Binder edits against a bacterial nucleotidyltransferase domain protein

The target is a polymerase beta nucleotidyltransferase domain-containing protein from bacteria.

Target sequence: MVTEIYINRIKEILQKHLTNNEKVFIFGSSVDGEKFGDVDLAVVSEQSVDERIMRQIREDLEESTLPYKFDLVDINQTNDPFRTRVLNGPKLWII

Starting minibinder sequence: SRREIRRLERLIEDLQRQLLEAADAYDAVPGSGGAEERRLRARIRSLARAFRRAMRQLRRRLAEQ

In silico complex, binder last:
């Protein structure tokens, strides 16, 4: 479970790099047998996010004081089975 | 068991408290690259490993329900 304090810190890191109308949600997974200490993040926007920006976000998350391992995906870069599963599953919108 | 689940929940809560305290201390360290910064980062990484381990154990117990 990701607490509100951790969610706010994640938002701060994301907002340093995302300046467009991107939306972000936490998805999956710990209840369904995936790693419970991991946080999966999906970015949703009209256009794919620049890979340099995605790499910078991943680096900032890794170098932060947050205790999670993060997996960050751009929904535009995912295949249809994955996208359908994620969009139909549990989500927590944070941006 | 439910007793083991409660034990893990309390452990995780305690680790979260310690992680938040260490993060606050880390953010308050002036400058960059000092010995105190390195010590706090090492403590945070150690606490984070324990946190993730406890969360994994909790997940395993919940799946057994």
């Amino acid at each position: 479970m990701v607490t509100e304090i951790y969610i706010n810190r994640i938002k701060e890191i994301l907002q340093k790099h995302l300046t467009n109308n991107e939306k972000v949600f936490i998805f999956g997974s710990s209840v369904d047998g995936e790693k419970f200490g991991d946080v999966d993040l999906a970015v949703v926007s009209e256009q794919s996010v620049d890979e340099r920006i995605m790499r910078q976000i991943r680096e900032d998350l890794e170098e932060s004081t947050l205790p999670y391992k993060f997996d960050l995906v751009d929904i535009n870069q995912t295949n249809d089975p994955f996208r359908t599963r994620v969009l139909n599953g549990p989500k927590l919108w944070i941006i | 068991s439910r007793r083991e689940i409660r034990r893990l929940e309390r452990l995780i809560e305690d680790l979260q408290r310690q992680l938040l305290e260490a993060a606050d201390a880390y953010d308050a360290v002036p400058g960059s690259g000092g010995a105190e910064e390195r010590r706090l980062r090492a403590r945070i990484r150690s606490l984070a490993r324990a946190f993730r381990r406890a969360m994994r154990q909790l997940r395993r117990r919940l799946a057994e329900q």

Every structure and binding outcome here is predicted from a modeled interface, and none is measured.

What does M55Q do in the binder's second helix, where methionine rests against the target's F36? Predicted affinity falls steeply relative to the parent, the best design so far, which is kept unless a trial beats it. The variant has no reliable placement, probably because a polar amide is a poor substitute for methionine against an aromatic ring.

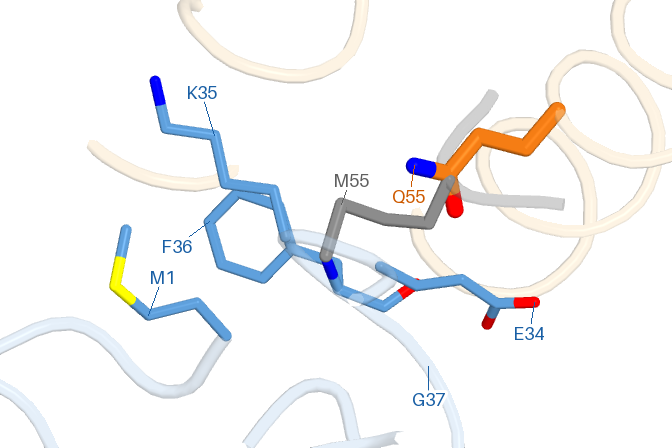
M55Q near target E34, F36 and G37, with the old side chain gray, the new one orange and target residues blue. Throughout, dashed lines are the polar contacts of just the one model drawn; the text counts only contacts that most of the models share.

How does A48G fare, removing a second-helix methyl group that touches the target's P67? It is predicted to be very damaging, and the model cannot settle on a bound arrangement. Glycine may both leave a gap beside the proline ring and loosen the helix.

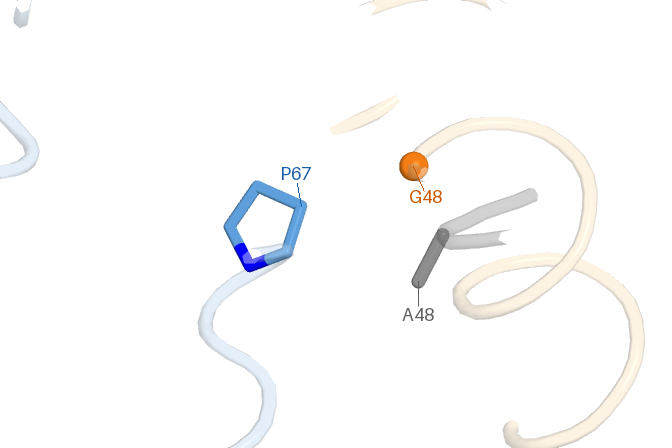
A48G beside the target's P67.

What follows from F51D, one turn along, where phenylalanine lies against the target's P67 and Y68? The variant is predicted to bind far worse. Its contacts are uncertain, but aspartate likely gives up the broad contact with both rings and brings a charge that is costly to bury.

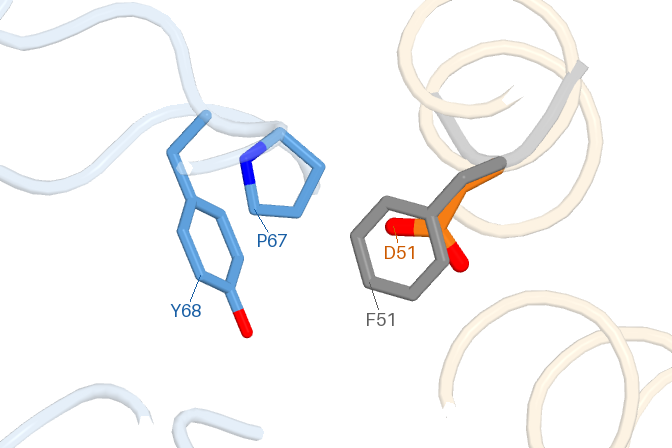
F51D laid onto the parent's pose, with target P67 and Y68.

What is the effect of R41D, at a second-helix arginine that forms a salt bridge with the target's E63 and hydrogen-bonds to its backbone? The edit is predicted to impair binding severely, leaving no dependable pose. Reversing the charge presumably turns attraction to the glutamate into repulsion.

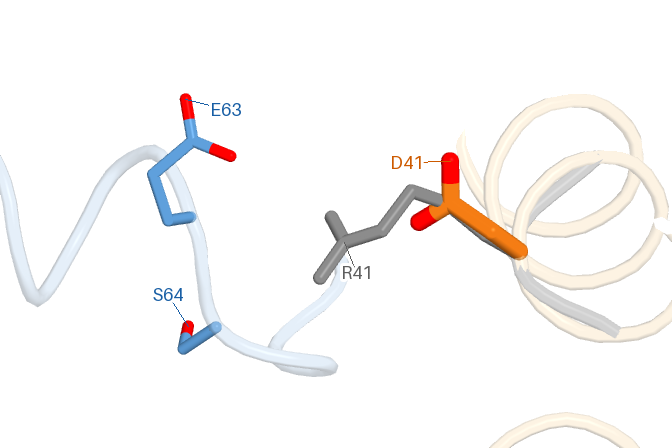
R41D overlaid on the parent's pose near target E63 and S64.

How does R41N compare, putting a neutral amide in place of the same arginine at the target's E63? It too underperforms badly in silico and cannot be placed reliably. Repulsion alone therefore cannot explain both results, which suggests that arginine's positive charge and reach matter in themselves.

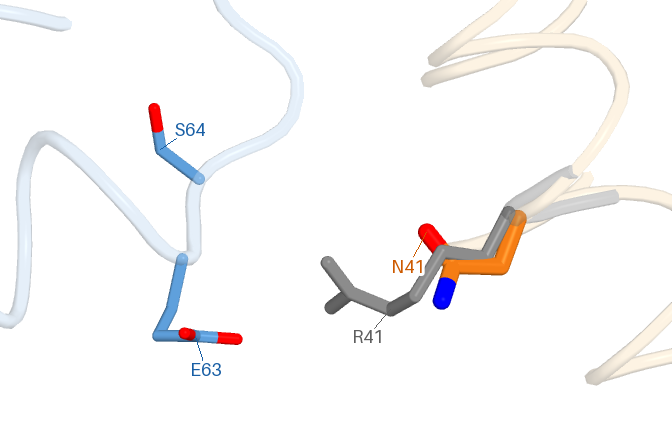
R41N overlaid on the parent's pose near target E63 and S64.

What happens with L58F, which enlarges a second-helix leucine that has no consistent contact with the target? Predicted affinity falls sharply, and the bound position becomes uncertain. The contacts do not explain this, though the ring might disturb how the binder's helices fit together.

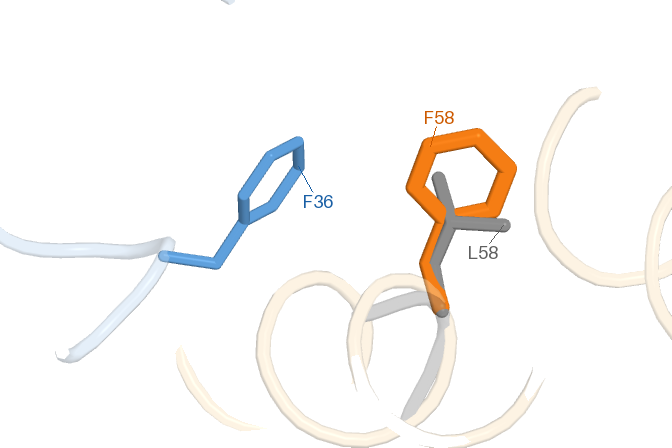
L58F laid onto the parent's pose, with the target's F36.

What does R59Y change, late in the second helix, where arginine leans on the target's E34 and F36? It is predicted to be tolerated, with binding about level, and the parent stays. Tyrosine only grazes target D32 and G33, and the binder's D27 loses its salt bridge to target R9. These contacts do not explain the even result, although arginine may have contributed little here.

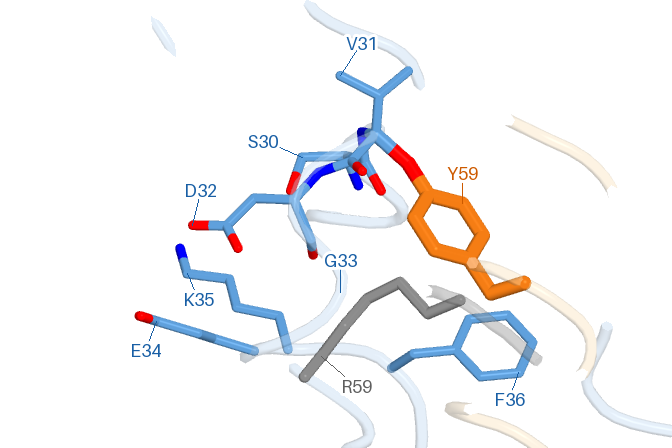
R59Y beside the target stretch from S30 to F36.

How does L19N play out in the first helix, where leucine touches the target's P67? It is predicted to improve binding, and this variant becomes the parent. Asparagine keeps that contact and adds hydrogen bonds to target Y6 and the backbone of target T65, while the binder's Q16 now meets Y6 too. A small amide probably satisfies polar groups that leucine could only cover.

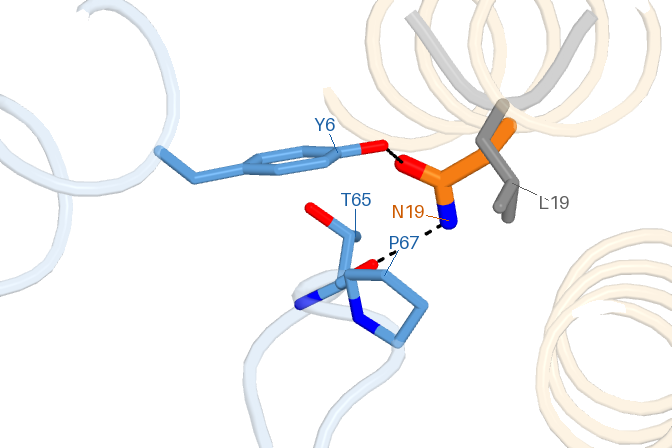
L19N among target Y6, T65 and P67.

What comes of R59K, given that arginine in this parent lies against the target's E34? Predicted affinity rises, and the edit is carried forward alongside L19N. Lysine contacts the target's F36 instead. Since the charge is unchanged, its slimmer tip may simply fit more easily beside this loop.

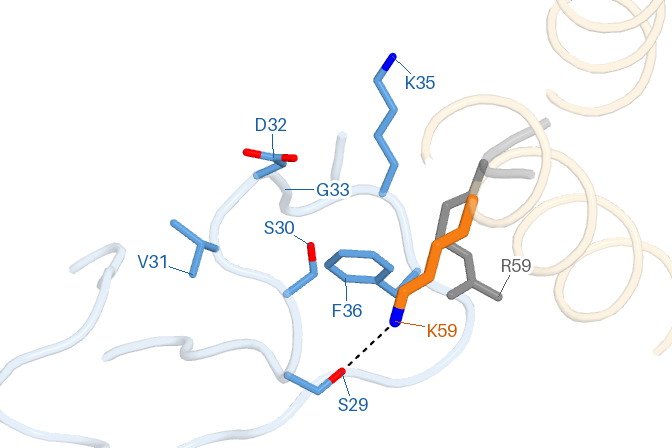
R59K with target residues including G33, K35 and F36.

What does L20A do, shortening a first-helix leucine that nestles against I5 and Y6 on a target helix? The variant is predicted to bind much worse and has no trustworthy pose. Alanine is probably too short to cover this nonpolar patch.

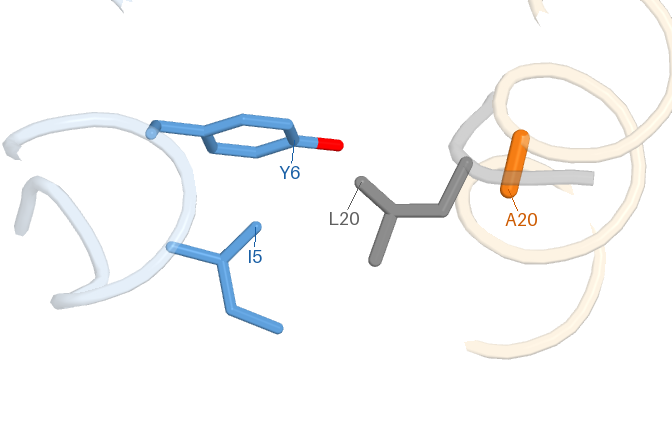
L20A opposite target I5 and Y6.

What about L20F, offering the target's I5 and Y6 an aromatic ring in place of that leucine? This is also predicted to be highly damaging, with no clear bound arrangement. Phenylalanine is amply hydrophobic, so the likely difficulty is its larger, flatter shape.

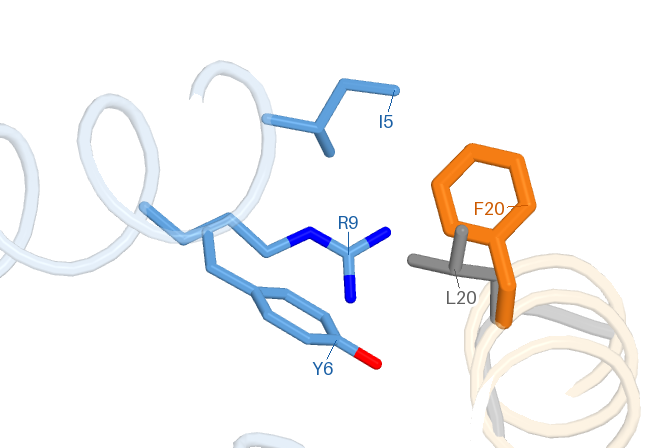
L20F with target I5, Y6 and R9.

How does L20T fare, setting a small, branched, partly polar side chain where leucine meets target I5 and Y6? Predicted affinity falls a long way. Threonine keeps no consistent contact with the target, which suggests that it lacks the reach, and it is also less suited to a helix.

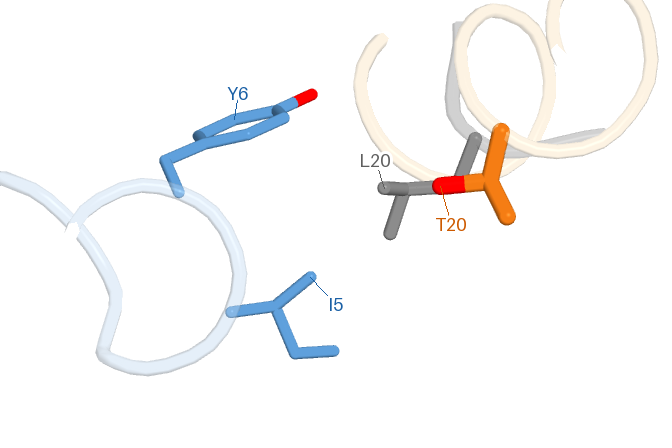
L20T opposite target I5 and Y6.

What happens when L20Y replaces the same leucine at target I5 and Y6 with a ring bearing a hydroxyl? The variant underperforms by a wide margin in silico, and its placement is unresolved. As with phenylalanine, the ring may fit poorly in a space that suits leucine.

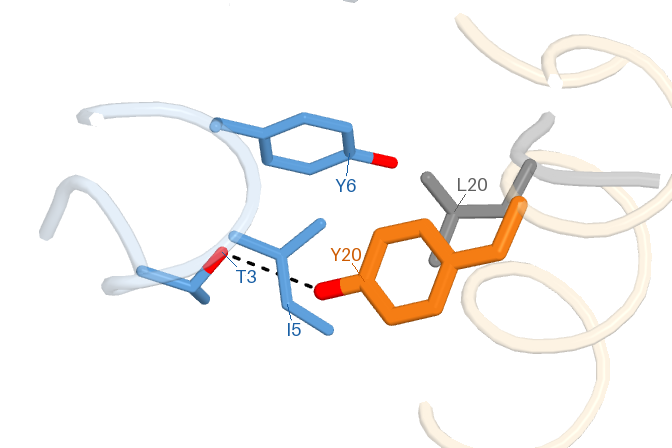
L20Y near target T3, I5 and Y6.

What is the result of Q16L, at the first-helix glutamine resting on the target's Y6? It is predicted to impair binding greatly. Leucine still touches Y6, so the contacts do not account for the loss. One possibility is that an amide better suits the polar surroundings of the binder's N19.

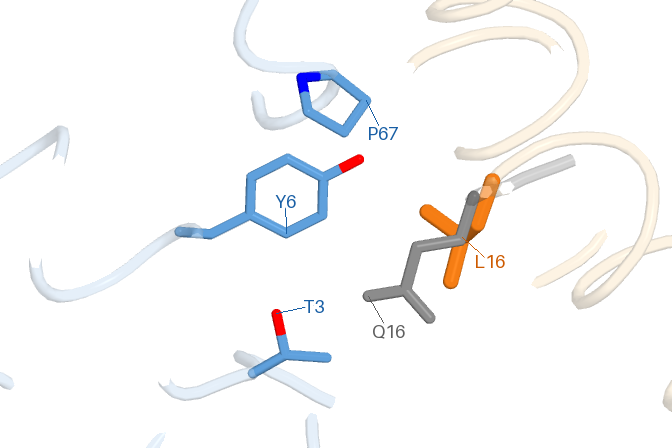
Q16L with target T3, Y6 and P67.

What does R52L do in the second helix, where arginine lies along target G37, Y68 and K69 and hydrogen-bonds to the backbone of target P67? The variant is predicted to bind far worse, and no convincing pose emerges. Leucine's side chain cannot donate that hydrogen bond and is probably too short to span these residues.

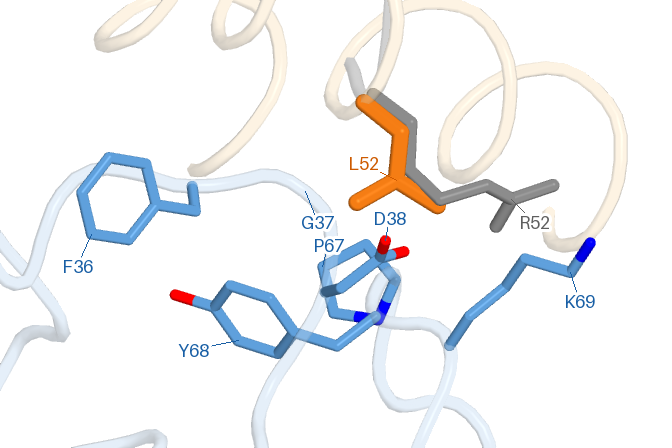
R52L laid onto the parent's pose near target G37, P67, Y68 and K69.

How does K59G turn out, removing the side chain that touches the target's F36? It is predicted to be advantageous, and the variant becomes the parent. Glycine only brushes target G33 and F36. With tyrosine about level with arginine, lysine ahead of arginine and glycine ahead of lysine, less bulk here may let the target loop sit more comfortably.

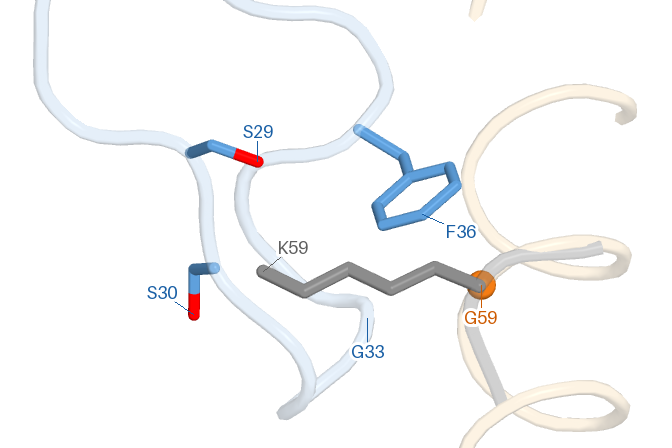
K59G beside target S29, S30, G33 and F36.

What follows from L20K, which swaps the leucine against target I5 and Y6 for a flexible, charged chain? Predicted affinity falls heavily, and the model finds no secure placement. A positive charge is probably unwelcome on this largely nonpolar patch.

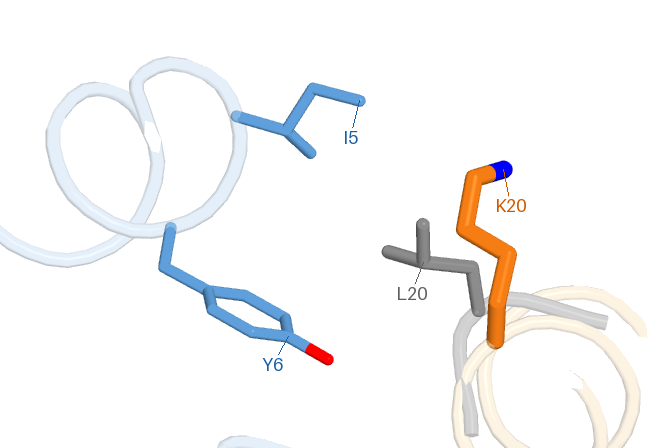
L20K opposite target I5 and Y6.

What does N19Y do, where asparagine touches target Y6 and P67 and hydrogen-bonds to both Y6 and the backbone of target T65? It is predicted to be strongly damaging, and its contacts cannot be assigned reliably. Tyrosine likely crowds the site and holds its hydroxyl too far out to replace the amide's bonds.

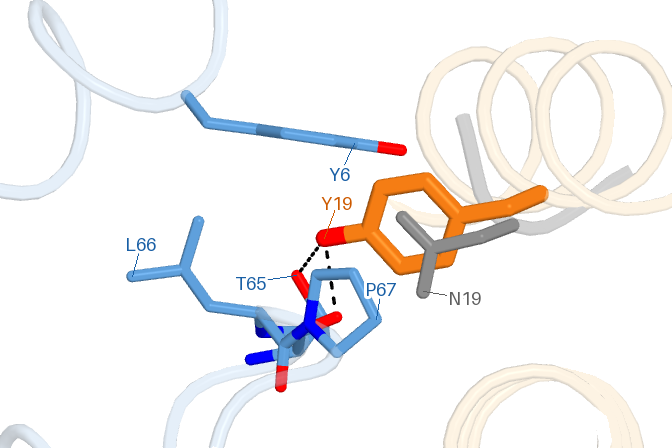
N19Y among target Y6, T65, L66 and P67.

The best design overall carries L19N/R59G. Its interface is modeled with confidence, and it is predicted to bind far better than the start.

Final sequence: SRREIRRLERLIEDLQRQNLEAADAYDAVPGSGGAEERRLRARIRSLARAFRRAMRQLGRRLAEQ

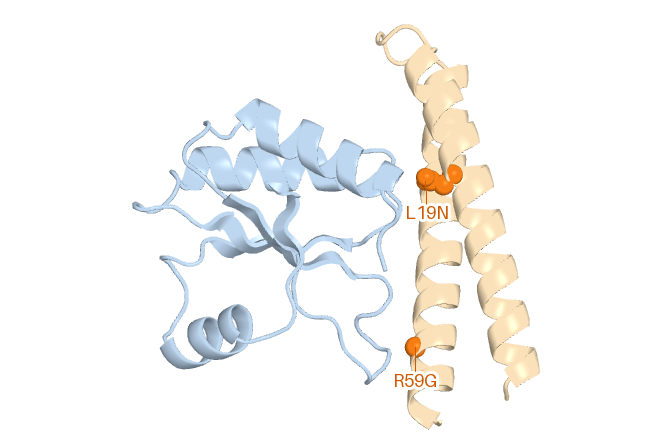
The whole final complex, with the target pale blue, the binder pale orange and the positions that differ from the start as orange spheres.

The predictions favor a binder that surrounds the target loop from T65 to Y68 with nonpolar side chains and a few well-placed hydrogen bonds. Binder A48 and F51 cover target P67, with F51 also reaching Y68, while a small amide at binder position 19 and an arginine at 52 bond to the loop's backbone. Around this center, the favored binder residues are leucine at 20 against target I5 and Y6, glutamine at 16 beside Y6, methionine at 55 against target F36, and arginine at 41 paired with target E63. Position 59 does best with glycine among the residues tried.

In the final model, binder A23 and I44 also touch target T65, binder L62 touches target F36, and salt bridges join binder D24 and D27 to target R9 and binder R45 to target E63, though no trial tests these positions. The predictions argue against polar replacements at binder positions 51 and 55, glycine at 48, leucine at 16, aromatic rings at 19 and 58, giving up either arginine at 41 or 52, and smaller, aromatic or positively charged substitutes for the leucine at 20.